The site on GTP cyclohydrolase III from Pyrobaculum islandicum posed a mixed chemical problem: a binder had to cover exposed hydrophobic side chains while accommodating the arginines, lysines and histidines around them. All structures were computed rather than measured, and each change in binding reflects how a predictive model rated that variant's interface.

Target sequence: MHGIAVIELKGYREWTESLGPRREHIIQQIQAKLHATLWKSFTTVGALPHHFRYDFFIALVNNISSAAVESAVAKIARHSPVPIDFCIGTGDTPYSAYLNCRGKEVEATSFSIVAHMDIVNSTKTTKLNGPLDVYSHIVRLIDTLLDVCKEYGCLVFYLGGDNTALFLPTPDVINEIVRNIDTRVRVGVGVAKKPYNAFVKATRGLDYLRSTNREGIKIVK

The starting design was a 67-residue helical minibinder: GDDDDDDDDDDDEERDAQMVAIARQYFQQIAQLLRNGDDDEGFDQAWQLLQQFFRIQDAVDEADWRR

Co-folded model of the target and the binder:
Amino acid sequence: MHGIAVIELKGYREWTESLGPRREHIIQQIQAKLHATLWKSFTTVGALPHHFRYDFFIALVNNISSAAVESAVAKIARHSPVPIDFCIGTGDTPYSAYLNCRGKEVEATSFSIVAHMDIVNSTKTTKLNGPLDVYSHIVRLIDTLLDVCKEYGCLVFYLGGDNTALFLPTPDVINEIVRNIDTRVRVGVGVAKKPYNAFVKATRGLDYLRSTNREGIKIVK
Amino acid sequence: GDDDDDDDDDDDEERDAQMVAIARQYFQQIAQLLRNGDDDEGFDQAWQLLQQFFRIQDAVDEADWRR
Repeated sequence: MHGIAVIELKGYREWTESLGPRREHIIQQIQAKLHATLWKSFTTVGALPHHFRYDFFIALVNNISSAAVESAVAKIARHSPVPIDFCIGTGDTPYSAYLNCRGKEVEATSFSIVAHMDIVNSTKTTKLNGPLDVYSHIVRLIDTLLDVCKEYGCLVFYLGGDNTALFLPTPDVINEIVRNIDTRVRVGVGVAKKPYNAFVKATRGLDYLRSTNREGIKIVK
Repeated sequence: GDDDDDDDDDDDEERDAQMVAIARQYFQQIAQLLRNGDDDEGFDQAWQLLQQFFRIQDAVDEADWRR
């Protein structure tokens, strides 16, 4: 069983809309600080978080104690302009765990499986076609990945540049994901008890492919 | 003592609640400055208040990491 925490900034949209039209420079800084605090507090307890709407955050919490998740959420609350709340879901897949979000107890004990993906030849393509063209390609890839991940029970998040992270139900699901996209990619897949260590292993796999100028999939257990 | 580990959670909760109250005070003031007008003085004041809040948060975060 996989575990997902969903954190909500209650009333955040209404709060930002109340600030008048000269708000964006403030909003962007608040959101950057919240994102930094999110990553610091959740990775400190071994979880793996990301934003997906600036009024919601998400984290993979397999094998993380309920008290540790609650403590990490409390750190986010210290940086929030509005009250926050959270729920934890459990499911056969990360996606179903997200859908089942309702309690505050972590019951998930499956090994965490995380993928770290980038695009083959992204730097070369940026030099030839410009960075906006590569950005457009990444946006289309994310759109495709969202549909494919929903089908296979995964969650996907944009990390910046040409990089994404995926929360997987099993390591072999990555083969189905890569088969269903027409972009040439490199993917490291990490397997570990705690989510952040799985991500570190995924990054090791990706860096191995980068350093050896290979594409495809590298699994690190 | 032997009981120090048992009491740490209560102290953390109290400090977290205090910092939430401080955050609300800062964000309420920032929001008021932005709502009262769309001029350079209000903009500069909201920005400066946000930087002060971030400095407080950085100090608290650093103390937490040392514990």

The first variant combined F43Y, Q57A and W65E, and predicted affinity was essentially unchanged. All three lay in binder helix 3. Y43 added a hydrogen bond to target H25 and E65 a salt bridge to target K40, whereas A57 gave up hydrogen bonds to target H79 and the R78 backbone. Gains and losses may have cancelled, and the starting design remained the incumbent.

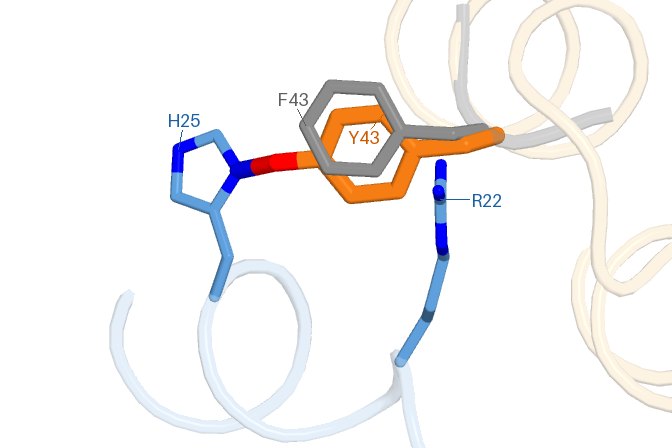
F43Y beside target R22 and H25, with the old side chain gray, the new one orange and target residues blue. Only one of the repeated predictions is pictured each time, with dashes for its possible hydrogen bonds; the text counts only contacts that most of the models share.

With F27I, L34M and Q57L, predicted affinity fell sharply. In the incumbent, F27 of helix 2 lay against target W15, I30, S80 and P81, and L34 against target L19 and I26. The variant could not be placed reliably on the target. A poorer fit to this hydrophobic patch was plausible, but L57 also lacked glutamine's hydrogen-bonding groups.

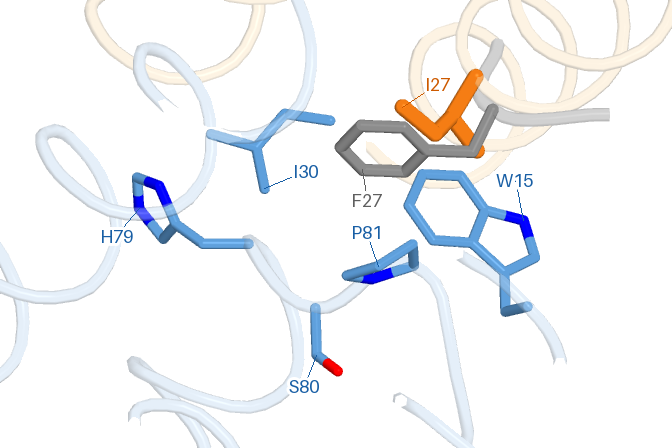
F27I with target W15, I30, S80 and P81.

D6E, A31R and W47M left computed binding about level. R31 formed a hydrogen bond to target S18 while binder R35 lost one, and position 47 exchanged contact with target H25 and Q29 for I26. Position 6, in helix 1, had no lasting contact in either form. The variant was not retained.

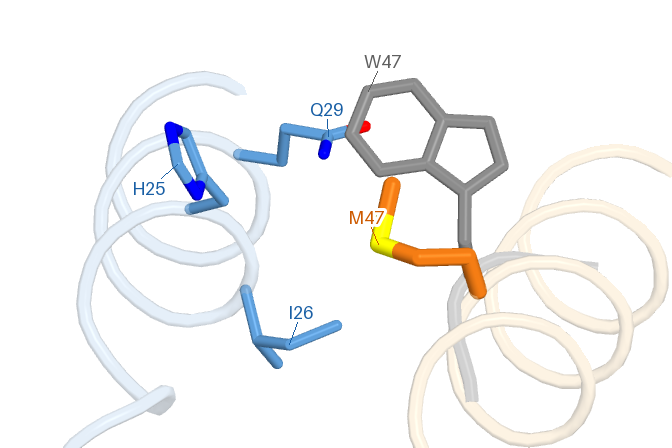
W47M with target H25, I26 and Q29.

V20I, W47M and W65E were together predicted to boost binding slightly. Like valine, I20 rested on target A77 and R78. The flexible M47 reached target I26 while keeping H25 and Q29, and E65 added a salt bridge to target K40, which tryptophan had only touched. Packing or charge pairing could have supplied the gain, and all three replacements entered the incumbent.

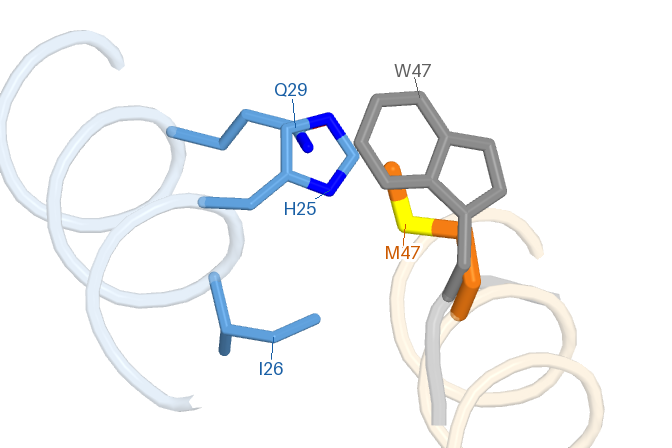
W47M among target H25, I26 and Q29.

The combination of D39S, Q57A and the reversion E65W made no appreciable difference to predicted affinity. Binder loop position 39 lost its backbone hydrogen bond to target R22, and A57 scarcely reached target H79. W65 lay against target K40 and T44 without the salt bridge, which suggested that this charge pair was not essential. The incumbent was kept.

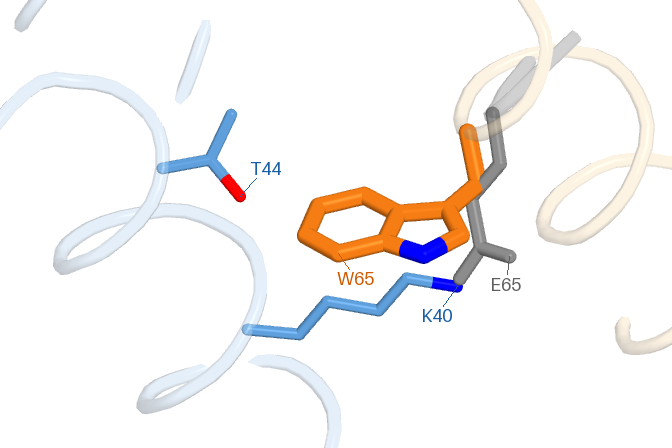
E65W with target K40 and T44.

Computed binding went up slightly with D12Q alone, which was carried forward. In helix 2, D12 had made no persistent contact, and Q12 only grazed target K75 and R78. A close approach between binder R15 and target R78 disappeared, so reduced repulsion may have helped, although the direct contacts explained little.

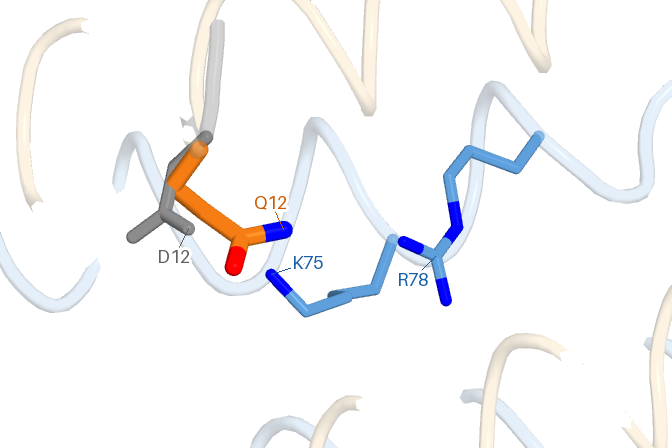
D12Q with target K75 and R78.

When I20W, L34N and D61Y were introduced, the modelled interface deteriorated severely. Previously, I20 had contacted target A77 and R78, L34 had covered target L19, and D61 in helix 3 had formed a salt bridge with target R78. No dependable arrangement of the complex emerged, leaving crowding at 20, polarity at 34 and lost charge at 61 as possible causes.

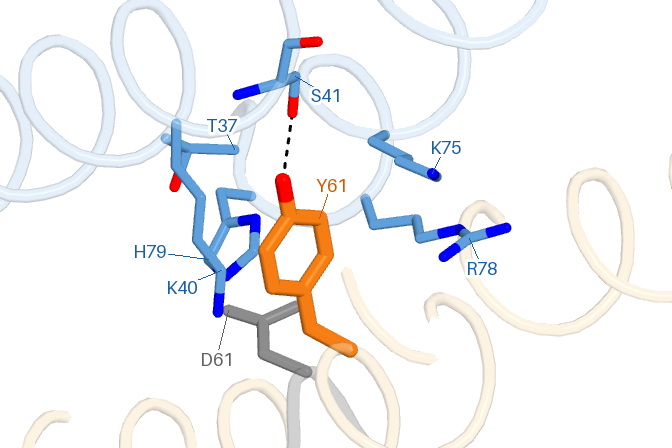
D61Y with target K40, S41, R78 and H79.

Binder replacements I30R, D38W and M47Q were predicted to diminish binding greatly. D38, in the loop between helices 2 and 3, had touched target P21 and paired with R22, while binder I30 and M47 had bordered target I26. The variant's placement was uncertain, but it had removed a complementary charge and put polar groups near a hydrophobic residue, either of which might have been costly.

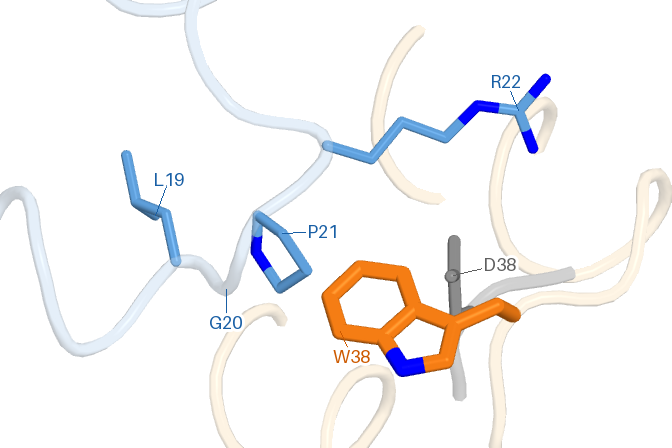
D38W with target L19, G20, P21 and R22.

With D61Y alone, predicted affinity decreased, and the incumbent again stood. Tyrosine contacted target K40 and hydrogen-bonded to S41, but the salt bridge to target R78 was gone, as were hydrogen bonds from binder R24 to the target backbone at S80 and V82. The new contacts apparently failed to compensate. Because the decline was smaller than when I20W and L34N accompanied it, one or both of those had probably added harm.

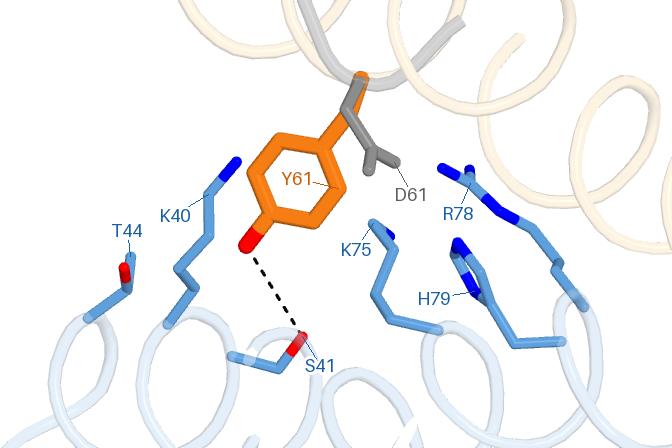
D61Y among target K40, S41, T44 and R78.

Predicted affinity rose with D2G, F43H and Q57A, and this variant became the incumbent. H43 stayed against target R22 and added a hydrogen bond to its backbone, which the phenylalanine ring could not provide, while giving up contact with target H25. A57 largely withdrew from target H79 as binder F53 gained contact there, and position 2 remained outside the interface. Since Q57A had appeared in two neutral variants, H43 was a plausible source of the gain, though it was not isolated.

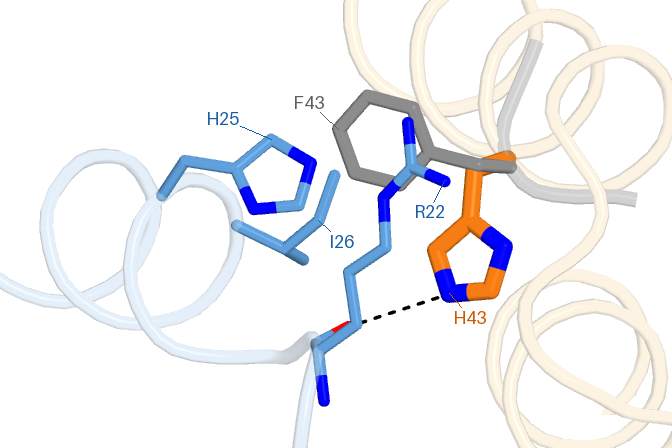
F43H with target R22, H25 and I26.

For I20Y, L34F and D61Y, computed binding went down steeply. Aromatic rings replaced the aliphatic side chains facing target A77 and R78 at position 20 and target L19 and I26 at position 34. The acid that had bonded to target R78 and H79 was also removed. Crowding may have compounded that loss, but the complex was too uncertain to show it.

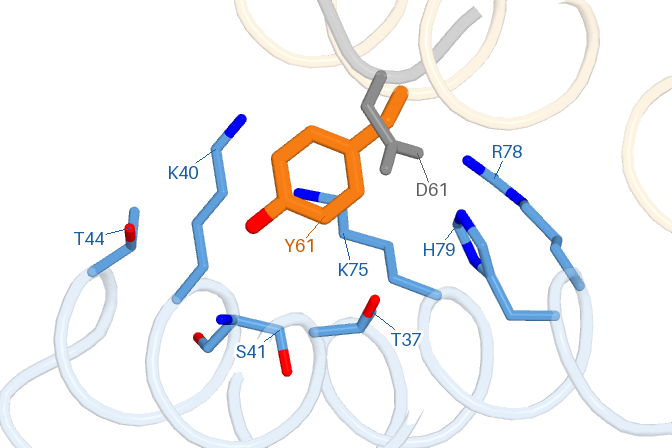
D61Y with target K40, K75, R78 and H79.

A variant carrying I20M, A31M and M47Y showed a large decrease in predicted affinity. M20 lost target A77, and Y47 kept target Q29 but lost H25 and I26. M31 retained alanine's contact with target W15 and extended to L19. Meanwhile, binder D16 and M19 disengaged from target R78, suggesting a shift of helix 2 that could not be assigned to one replacement.

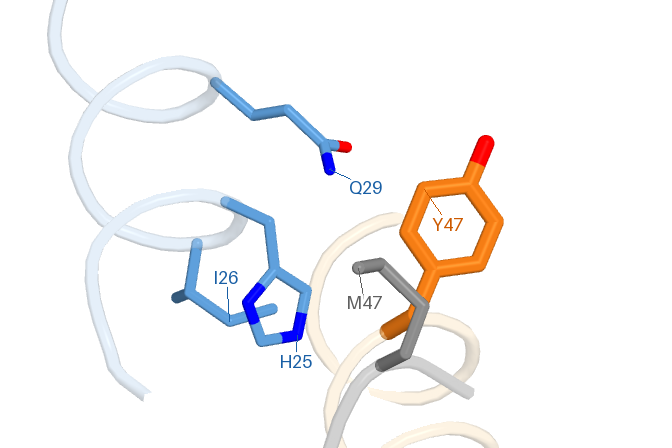
M47Y with target H25, I26 and Q29.

I20E, Q51D and F53D caused the modelled interface to deteriorate greatly. E20 only brushed target A77 and P83, D51 lost glutamine's hydrogen bond to target Q29, and D53 lost the ring's packing against target H79. None of the new acids formed a salt bridge, so they probably sacrificed useful contacts for little return, despite the site's basic character.

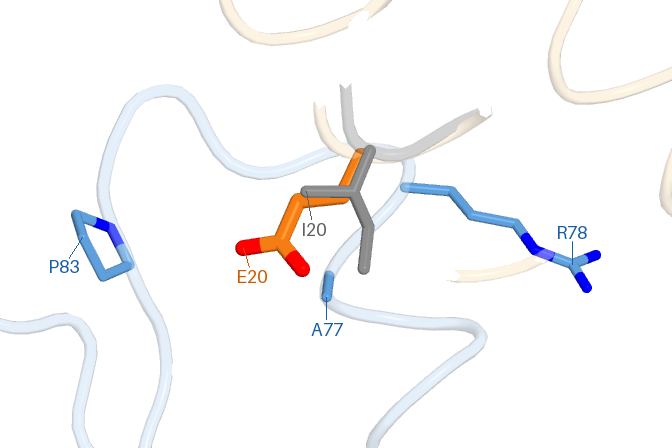
I20E with target A77, R78 and P83.

The single replacement A31W was predicted to diminish binding severely. Alanine had sat against target W15, whereas tryptophan contacted target S18 and L19 and hydrogen-bonded to the S18 side chain and backbone. Farther along helix 2, however, binder D16 and M19 lost target R78, as in the variant containing A31M. The bulky ring may have displaced the helix. Size alone was an incomplete explanation, because the long, flexible arginine had been tolerated here in an earlier combination.

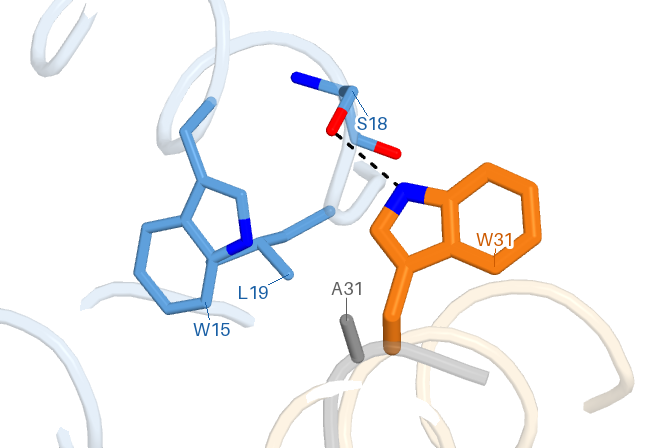
A31W with target W15, S18 and L19.

The best design overall carried D2G, D12Q, V20I, F43H, W47M, Q57A and W65E. Its predicted binding was far better than that of the starting design, and its interface was modelled with moderate confidence.

Final sequence: GGDDDDDDDDDQEERDAQMIAIARQYFQQIAQLLRNGDDDEGHDQAMQLLQQFFRIADAVDEADERR

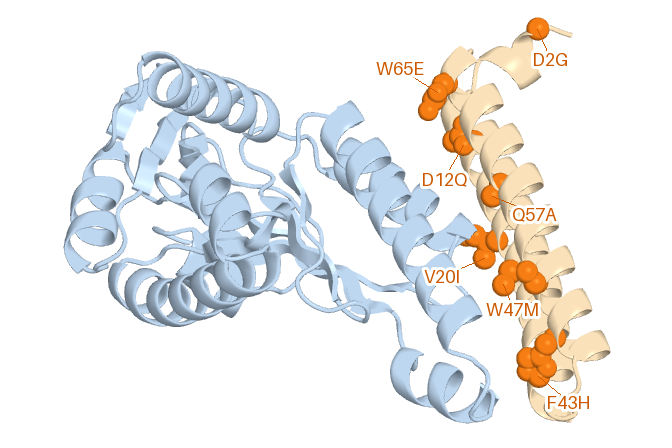
The final complex, with the target pale blue, the binder pale orange and side chains that differ from the start as orange spheres.

Taken together, the predictions favored a hydrophobic center flanked by well-placed acids. The center comprised an aromatic F27 on target W15, I30 and P81, an aliphatic L34 on target L19 and I26, M47 and L50 on target I26 and Q29, and F53 on target H79. A branched aliphatic residue suited binder position 20, beside target A77 and R78, and alanine suited position 31. Around this center, binder D16, D61 and D64 paired with target R78, D40 with target R22, D58 with target K33, and E65 with target K40. Binder R35, H43 and Q51 supplied hydrogen bonds to target S18, R22 and Q29, respectively. Most of these preferences were inferred from contacts or combined replacements. The clearest changes to avoid were tryptophan at 31 and tyrosine at 61, each of which made new local contacts while weakening the modelled hold on target R78. The predictions also disfavored combinations that put aromatic rings at 20, replaced F27 or L34, or substituted acids for packing residues.